Nanobody design against a DUF1232 domain-containing protein

Target, a DUF1232 domain-containing protein from Prolixibacteraceae: MRLRDFTKYYSPSSFRQKLKTYGGKAGIKVVYPALLLYYMLNDPEVSFKNKLYLAGALGYFIFPADAIPDFAPLIGFTDDVSILFLALSLLKENINDKHRELAREKLKEWFKNYSENELKAIETSF

Starting nanobody, numbered sequentially along the chain: EVQLVESGGGLVQAGGSLRLSCVASGIIDSDSEQAWYRQPPGNERDWVATIQKKLTIYADSVKGRFTVSRDNAKNTLYLQMNSLEPEDTATYYCWDGEYSIWGQGTLVTVSS

All structures and binding effects described here were predicted by computation, not measured in a laboratory.

Step 1. The binder's CDR2 was mutated at lysine 53 to tyrosine and isoleucine 57 to alanine. Lys53 had only grazed target Glu105 and Glu109, while Ile57 lay against target Glu101 and Leu102. The variant was predicted to be a much weaker binder than the starting design. It had no reliable pose, perhaps partly because alanine covers less of that helix.

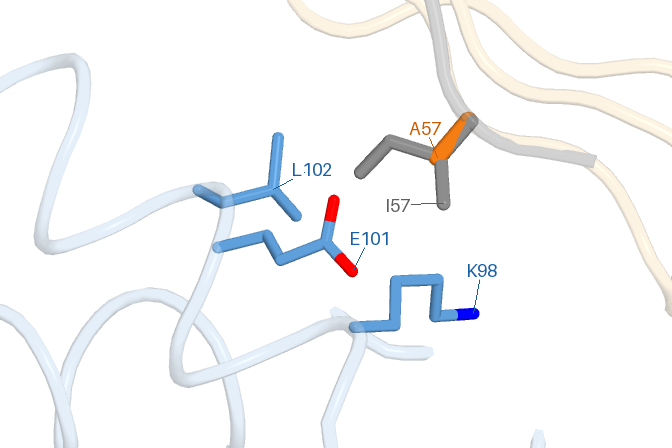
Isoleucine 57 to alanine, overlaid on the earlier pose near Lys98, Glu101 and Leu102, with the old side chain gray, the new one orange and target residues blue. Throughout, dashed lines are the polar contacts of just the one model drawn; the text counts only contacts that most of the models share.

Step 2. Glutamate 33, glutamine 52 and isoleucine 57 all went to tyrosine, and tryptophan 95 to histidine. Glu33 had hydrogen-bonded to target Asn42 and Gln52 to target Tyr39; both, like Ile57, touched target Leu102. Trp95 rested on target Asn42 and Pro44. The computed verdict was strongly destabilizing for binding. No dependable pose emerged, and the added rings may have crowded the interface.

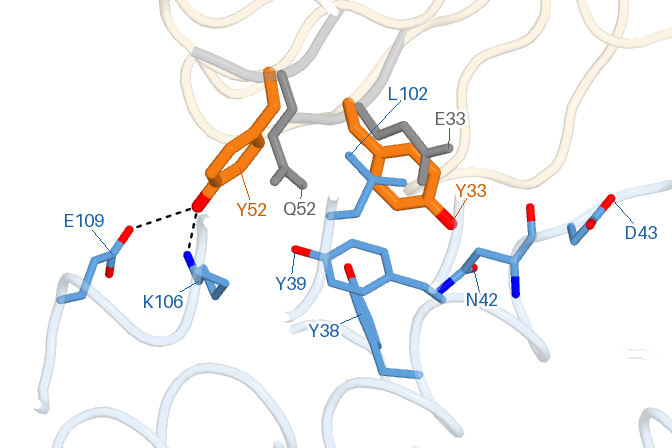
Glutamine 52 and glutamate 33 to tyrosine, with target Tyr38, Tyr39, Asn42 and Leu102.

Step 3. Glutamate 33 in CDR1, beside target Asn42 and Leu102, went to valine. Glycine 97 in CDR3, which only brushed Asn42, went to alanine. Put simply, the binder was expected to stick more tightly, and it became the current lead. Val33 packed against target Tyr38, Tyr39 and Asn42, and Ala97 against Asn42. Binder Asp29 and Asp31 gained salt bridges to target Arg16, and Asp31 no longer lay near the like charge of target Glu109. A compact nonpolar group probably suited the tyrosines better than a carboxylate, though neither mutation was tested alone.

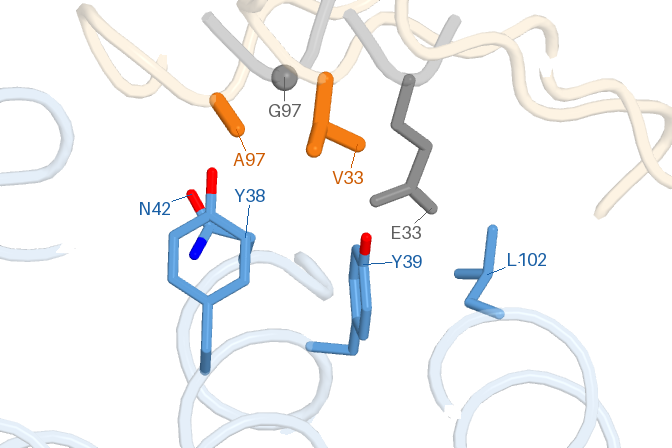
Glutamate 33 to valine and glycine 97 to alanine, with target Tyr38, Tyr39 and Asn42.

Step 4. Glutamine 52 went to aspartate and isoleucine 57 to valine. Gln52 had hydrogen-bonded to target Tyr38 and Tyr39, and Ile57 had touched target Lys98, Glu101 and Leu102. The variant was a stronger predicted binder than the current lead and replaced it. Asp52 kept the Tyr39 bond and added a salt bridge to target Lys106, a plausible source of the gain. Val57 still covered Glu101 and Leu102.

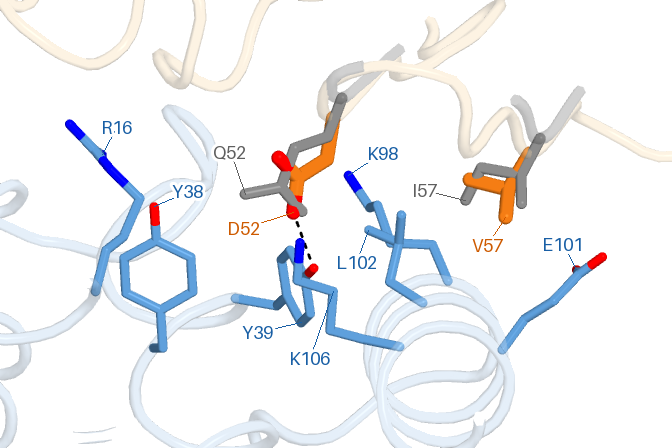
Glutamine 52 to aspartate and isoleucine 57 to valine, with target Tyr39, Glu101, Leu102 and Lys106.

Step 5. Aspartate 29, paired with target Arg16, went to glutamine, and valine 33, against target Tyr38, Tyr39 and Asn42, to arginine. In the model this heavily destabilized binding. The pose was unresolved; a long, charged arginine may have fitted poorly in valine's place.

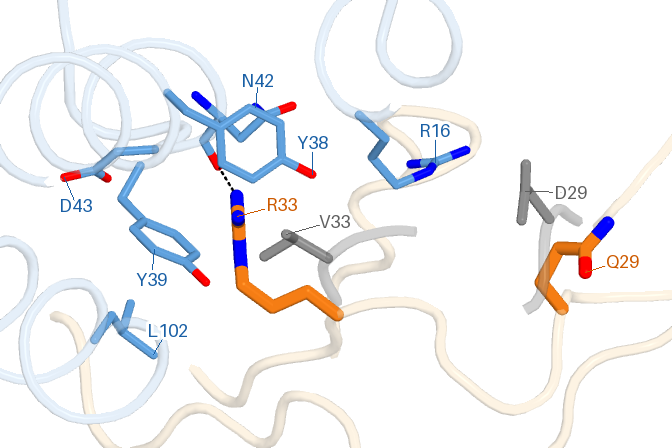
Valine 33 to arginine and aspartate 29 to glutamine, with target Arg16, Tyr38, Tyr39 and Asn42.

Step 6. Aspartate 31 and tryptophan 95 both went to tyrosine. Asp31 had formed a salt bridge with target Arg16, and Trp95 had covered target Asn42, Asp43 and Pro44. The binder was predicted to stick about as before, so the current lead stayed. Tyr31 lay against Arg16 with a backbone hydrogen bond, and Tyr95 touched only Pro44. An aromatic ring on the proline was apparently enough.

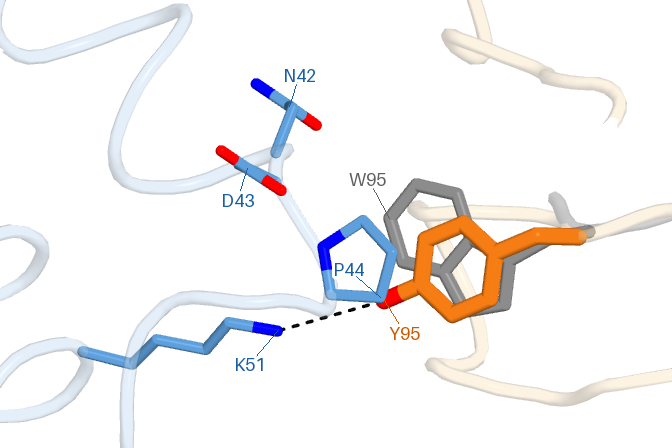
Tryptophan 95 to tyrosine, with target Asn42, Asp43 and Pro44.

Step 7. Aspartate 52, which engaged target Tyr39 and Lys106, went to valine, and alanine 97, against target Asn42, to serine. The variant was a far weaker predicted binder than the current lead. It could not be placed with confidence, possibly because valine can make neither of aspartate's polar interactions.

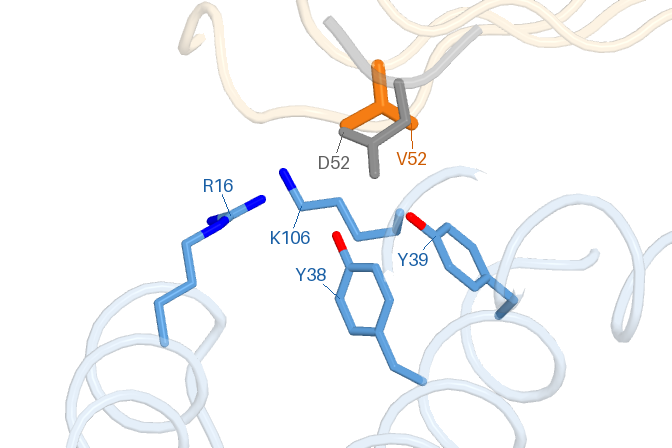
Aspartate 52 to valine, with target Tyr38, Tyr39 and Lys106.

Step 8. Threonine 50 went to glutamine, aspartate 52 to glycine, valine 57 to alanine and tryptophan 95 to glutamate. On the target, Thr50 and Val57 had touched Leu102, Asp52 Tyr39 and Lys106, and Trp95 the stretch from Asn42 to Pro44. The computed effect on binding was sharply destabilizing. No credible pose remained, probably because several contacts were stripped at once.

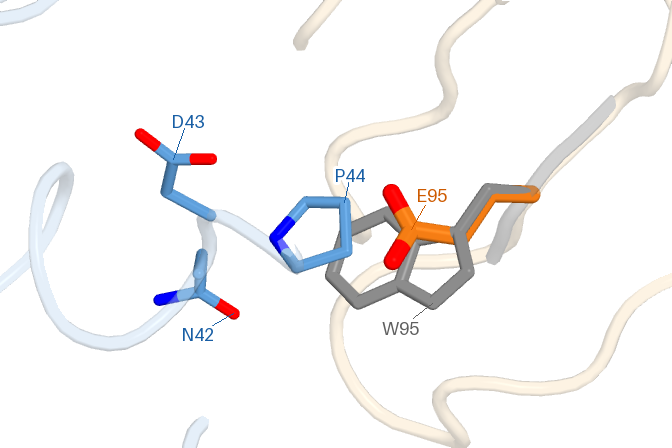
Tryptophan 95 to glutamate, overlaid on the earlier pose, with target Asn42, Asp43 and Pro44.

Step 9. Glutamine 34 went to methionine, leucine 55 to isoleucine, alanine 97 to serine and tyrosine 99 to asparagine. Leu55 had lain on target Glu105 and Lys106, and Ala97 on target Asn42; the other two had no lasting target contact. The binder was expected to hold on more tightly and became the current lead. Ser97 added a hydrogen bond to Asn42, Ile55 kept leucine's partners, and Met34 and Asn99 stayed off the target. Binder Trp95 let go of target Asn42 and Asp43. The new bond may have helped, and serine's success here pointed to Val52 as the problem in step 7.

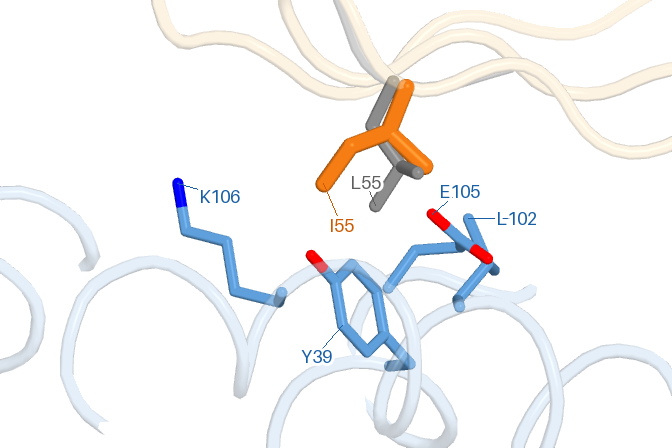
Leucine 55 to isoleucine, with target Glu105 and Lys106.

Step 10. Aspartate 31 went to asparagine, threonine 50 to valine, isoleucine 55 to tyrosine and tyrosine 58 to tryptophan. In order, they had paired with target Arg16, touched Leu102, covered Glu105 and Lys106, and grazed Glu101. The variant was predicted to bind much more weakly than the current lead. Tyr55 traded Lys106 for a hydrogen bond to target Glu109, Val50 stayed on Leu102, and Trp58 made no steady contact. The Arg16 salt bridges vanished, and binder Asp46 approached the like charge of target Glu45. These shifts may have combined to cause the loss.

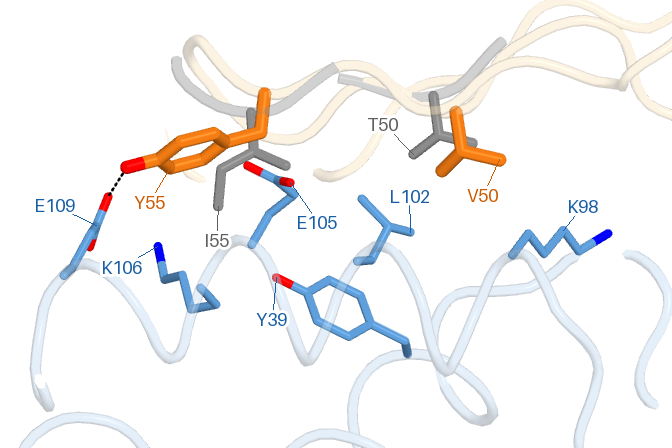
Isoleucine 55 to tyrosine and threonine 50 to valine, with target Leu102, Glu105, Lys106 and Glu109.

Step 11. Aspartate 29 went to leucine and aspartate 31 to glutamine; each had formed a salt bridge with target Arg16. The computed verdict was roughly neutral for binding, and the current lead stayed. Leu29 lost contact, Gln31 made a backbone hydrogen bond to Arg16, and binder Tyr37 gained a hydrogen bond to target Glu45. The salt bridges therefore seemed dispensable.

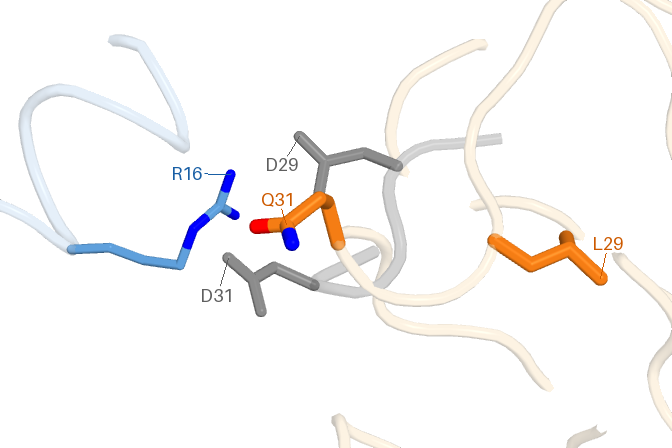
Aspartate 31 to glutamine and aspartate 29 to leucine, with target Arg16.

Step 12. Aspartate 52, hydrogen-bonded to target Tyr39, went to glycine, and isoleucine 55, on target Glu105 and Lys106, to valine. Put simply, the binder was predicted to stick far less tightly. Gly52 lost touch with the target, while Val55 lay on Glu105 and target Leu102. Losing the hold on Tyr39 was the likelier cause, though it was not isolated.

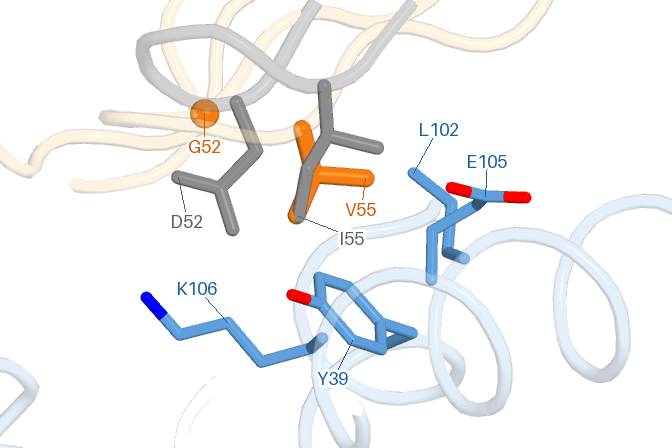
Isoleucine 55 to valine and aspartate 52 to glycine, with target Tyr39, Leu102, Glu105 and Lys106.

Step 13. Serine 32 and aspartate 52 went to valine, lysine 53 to glycine and isoleucine 55 to leucine. Only Asp52, at target Tyr39, and Ile55, at target Glu105 and Lys106, had made steady contacts. The variant was a much weaker predicted binder than the current lead. Its pose was uncertain. Leu55 had served in earlier leads, so suspicion again fell mainly on Val52.

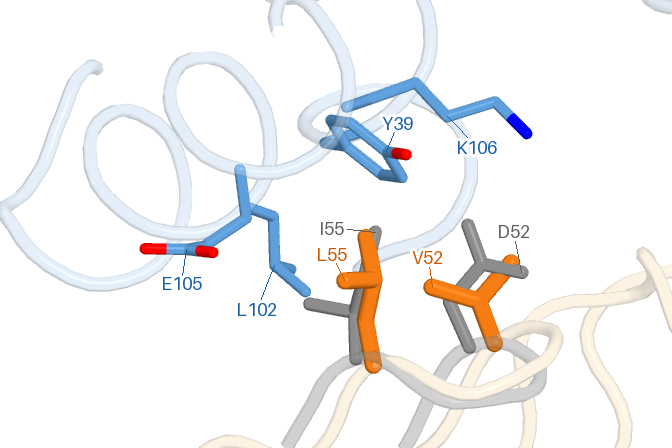
Isoleucine 55 to leucine and aspartate 52 to valine, with target Tyr39, Glu105 and Lys106.

Step 14. Aspartate 31 went to tyrosine, valine 33 and threonine 50 to aspartate, and valine 57 to phenylalanine. Asp31 had paired with target Arg16, Val33 had met target Tyr38, Tyr39 and Asn42, and the other two had touched target Leu102. Modelled binding was severely destabilized, with no trustworthy pose. Tyr31 had been tolerated before, so buried charges or the bulky Phe57 were likelier causes.

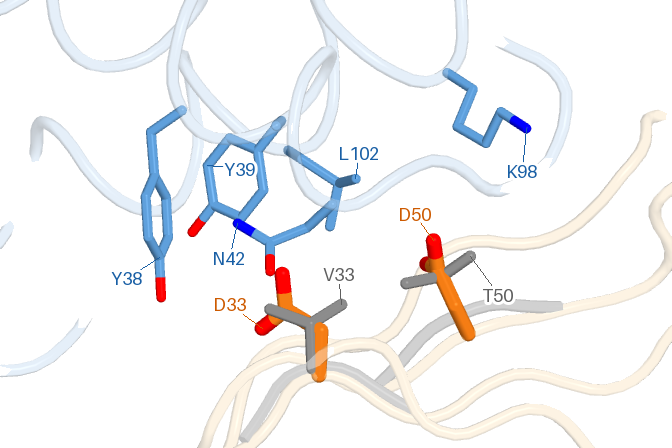
Valine 33 and threonine 50 to aspartate, overlaid on the earlier pose, with target Tyr38, Tyr39, Asn42 and Leu102.

Step 15. Valine 33, against target Tyr38, Tyr39 and Asn42, went to isoleucine, and valine 57, on target Glu101 and Leu102, to threonine. The binder was expected to hold far less tightly. No reliable pose was available to explain so large an effect from such small changes. Position 33 may have lacked room for the extra carbon, or a hydroxyl may have sat poorly on Leu102.

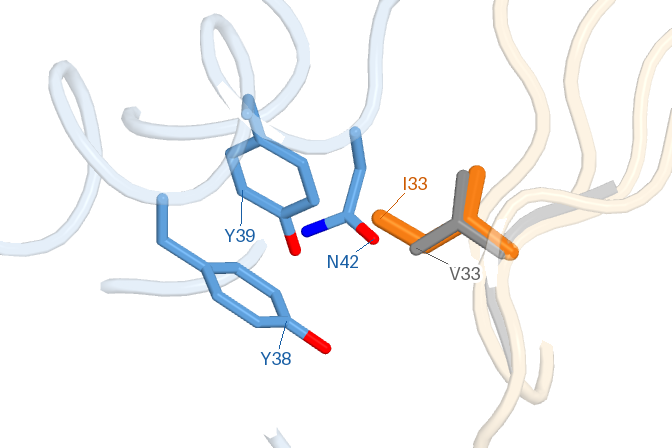
Valine 33 to isoleucine, overlaid on the earlier pose, with target Tyr38, Tyr39 and Asn42.

Step 16. Tryptophan 95, on target Pro44, went to serine, and serine 97, hydrogen-bonded to target Asn42, to aspartate. The variant was predicted to be far weaker than the current lead. It found no convincing pose, plausibly because the proline lost a covering ring while a charge arrived beside Asn42.

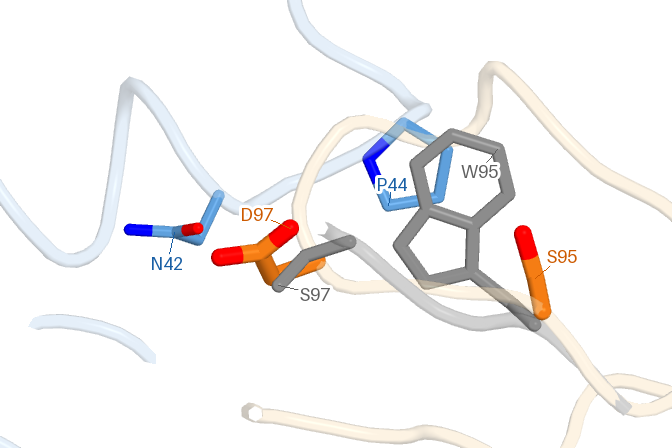
Serine 97 to aspartate and tryptophan 95 to serine, overlaid on the earlier pose, with target Asn42 and Pro44.

Step 17. Aspartate 29 went to glycine, aspartate 31 to glutamate, threonine 50 to isoleucine and valine 57 to alanine. The aspartates had paired with target Arg16, and the others had touched target Leu102. The computed verdict was destabilizing for binding. Gly29 lost contact, but Glu31 kept its salt bridge, Ile50 also reached target Lys98, and Ala57 still touched target Glu101 and Leu102. Binder Asp46 again neared target Glu45. That repulsion or thinner packing at position 57 may have contributed.

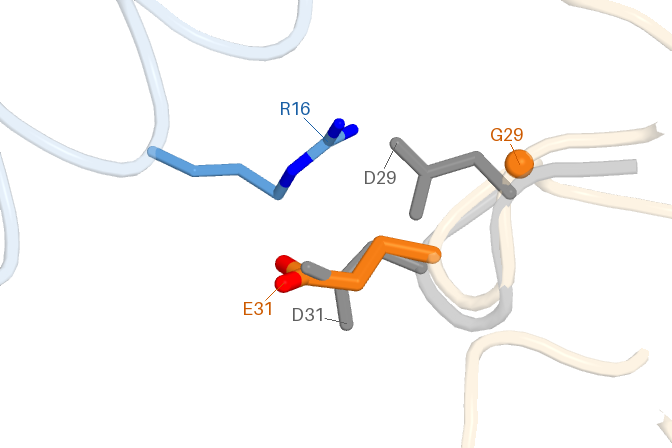
Aspartate 31 to glutamate and aspartate 29 to glycine, with target Arg16.

The best design was the lead from step 9, carrying the mutations of steps 3, 4 and 9. It had a confidently modelled interface and was predicted to bind far better than the start.

Final nanobody: EVQLVESGGGLVQAGGSLRLSCVASGIIDSDSVMAWYRQPPGNERDWVATIDKKITVYADSVKGRFTVSRDNAKNTLYLQMNSLEPEDTATYYCWDSENSIWGQGTLVTVSS

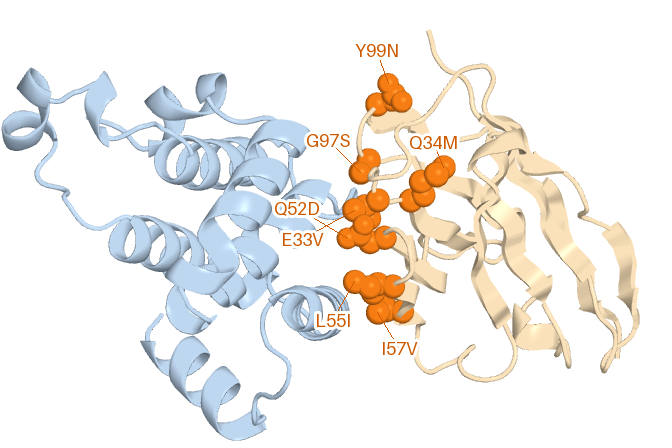
The final complex, with the target pale blue, the binder pale orange and side chains that differ from the start as orange spheres.

The predictions favored a compact valine at binder position 33, against target Tyr38, Tyr39 and Asn42, and a polar side chain at 52, preferably aspartate, hydrogen-bonded to Tyr39. Along the target helix from Glu101 to Lys106, they favored threonine at 50 and branched aliphatic residues at 55 and 57. Position 95 suited tryptophan or tyrosine on target Pro44, and 97 a small residue, with serine able to bond to Asn42. The binder framework also contributed: Tyr37 and Trp102 lay on Pro44, Trp47 lay on target Lys98, and Lys63 paired with Glu101. The acidic residues at 29 and 31, facing target Arg16, appeared replaceable.

The predictions disfavored bulkier or charged replacements for Val33, valine or glycine at 52, aromatic, polar or very small residues at 57, and loss of the large ring at 95. Every variant combined mutations, so these preferences remained inferences.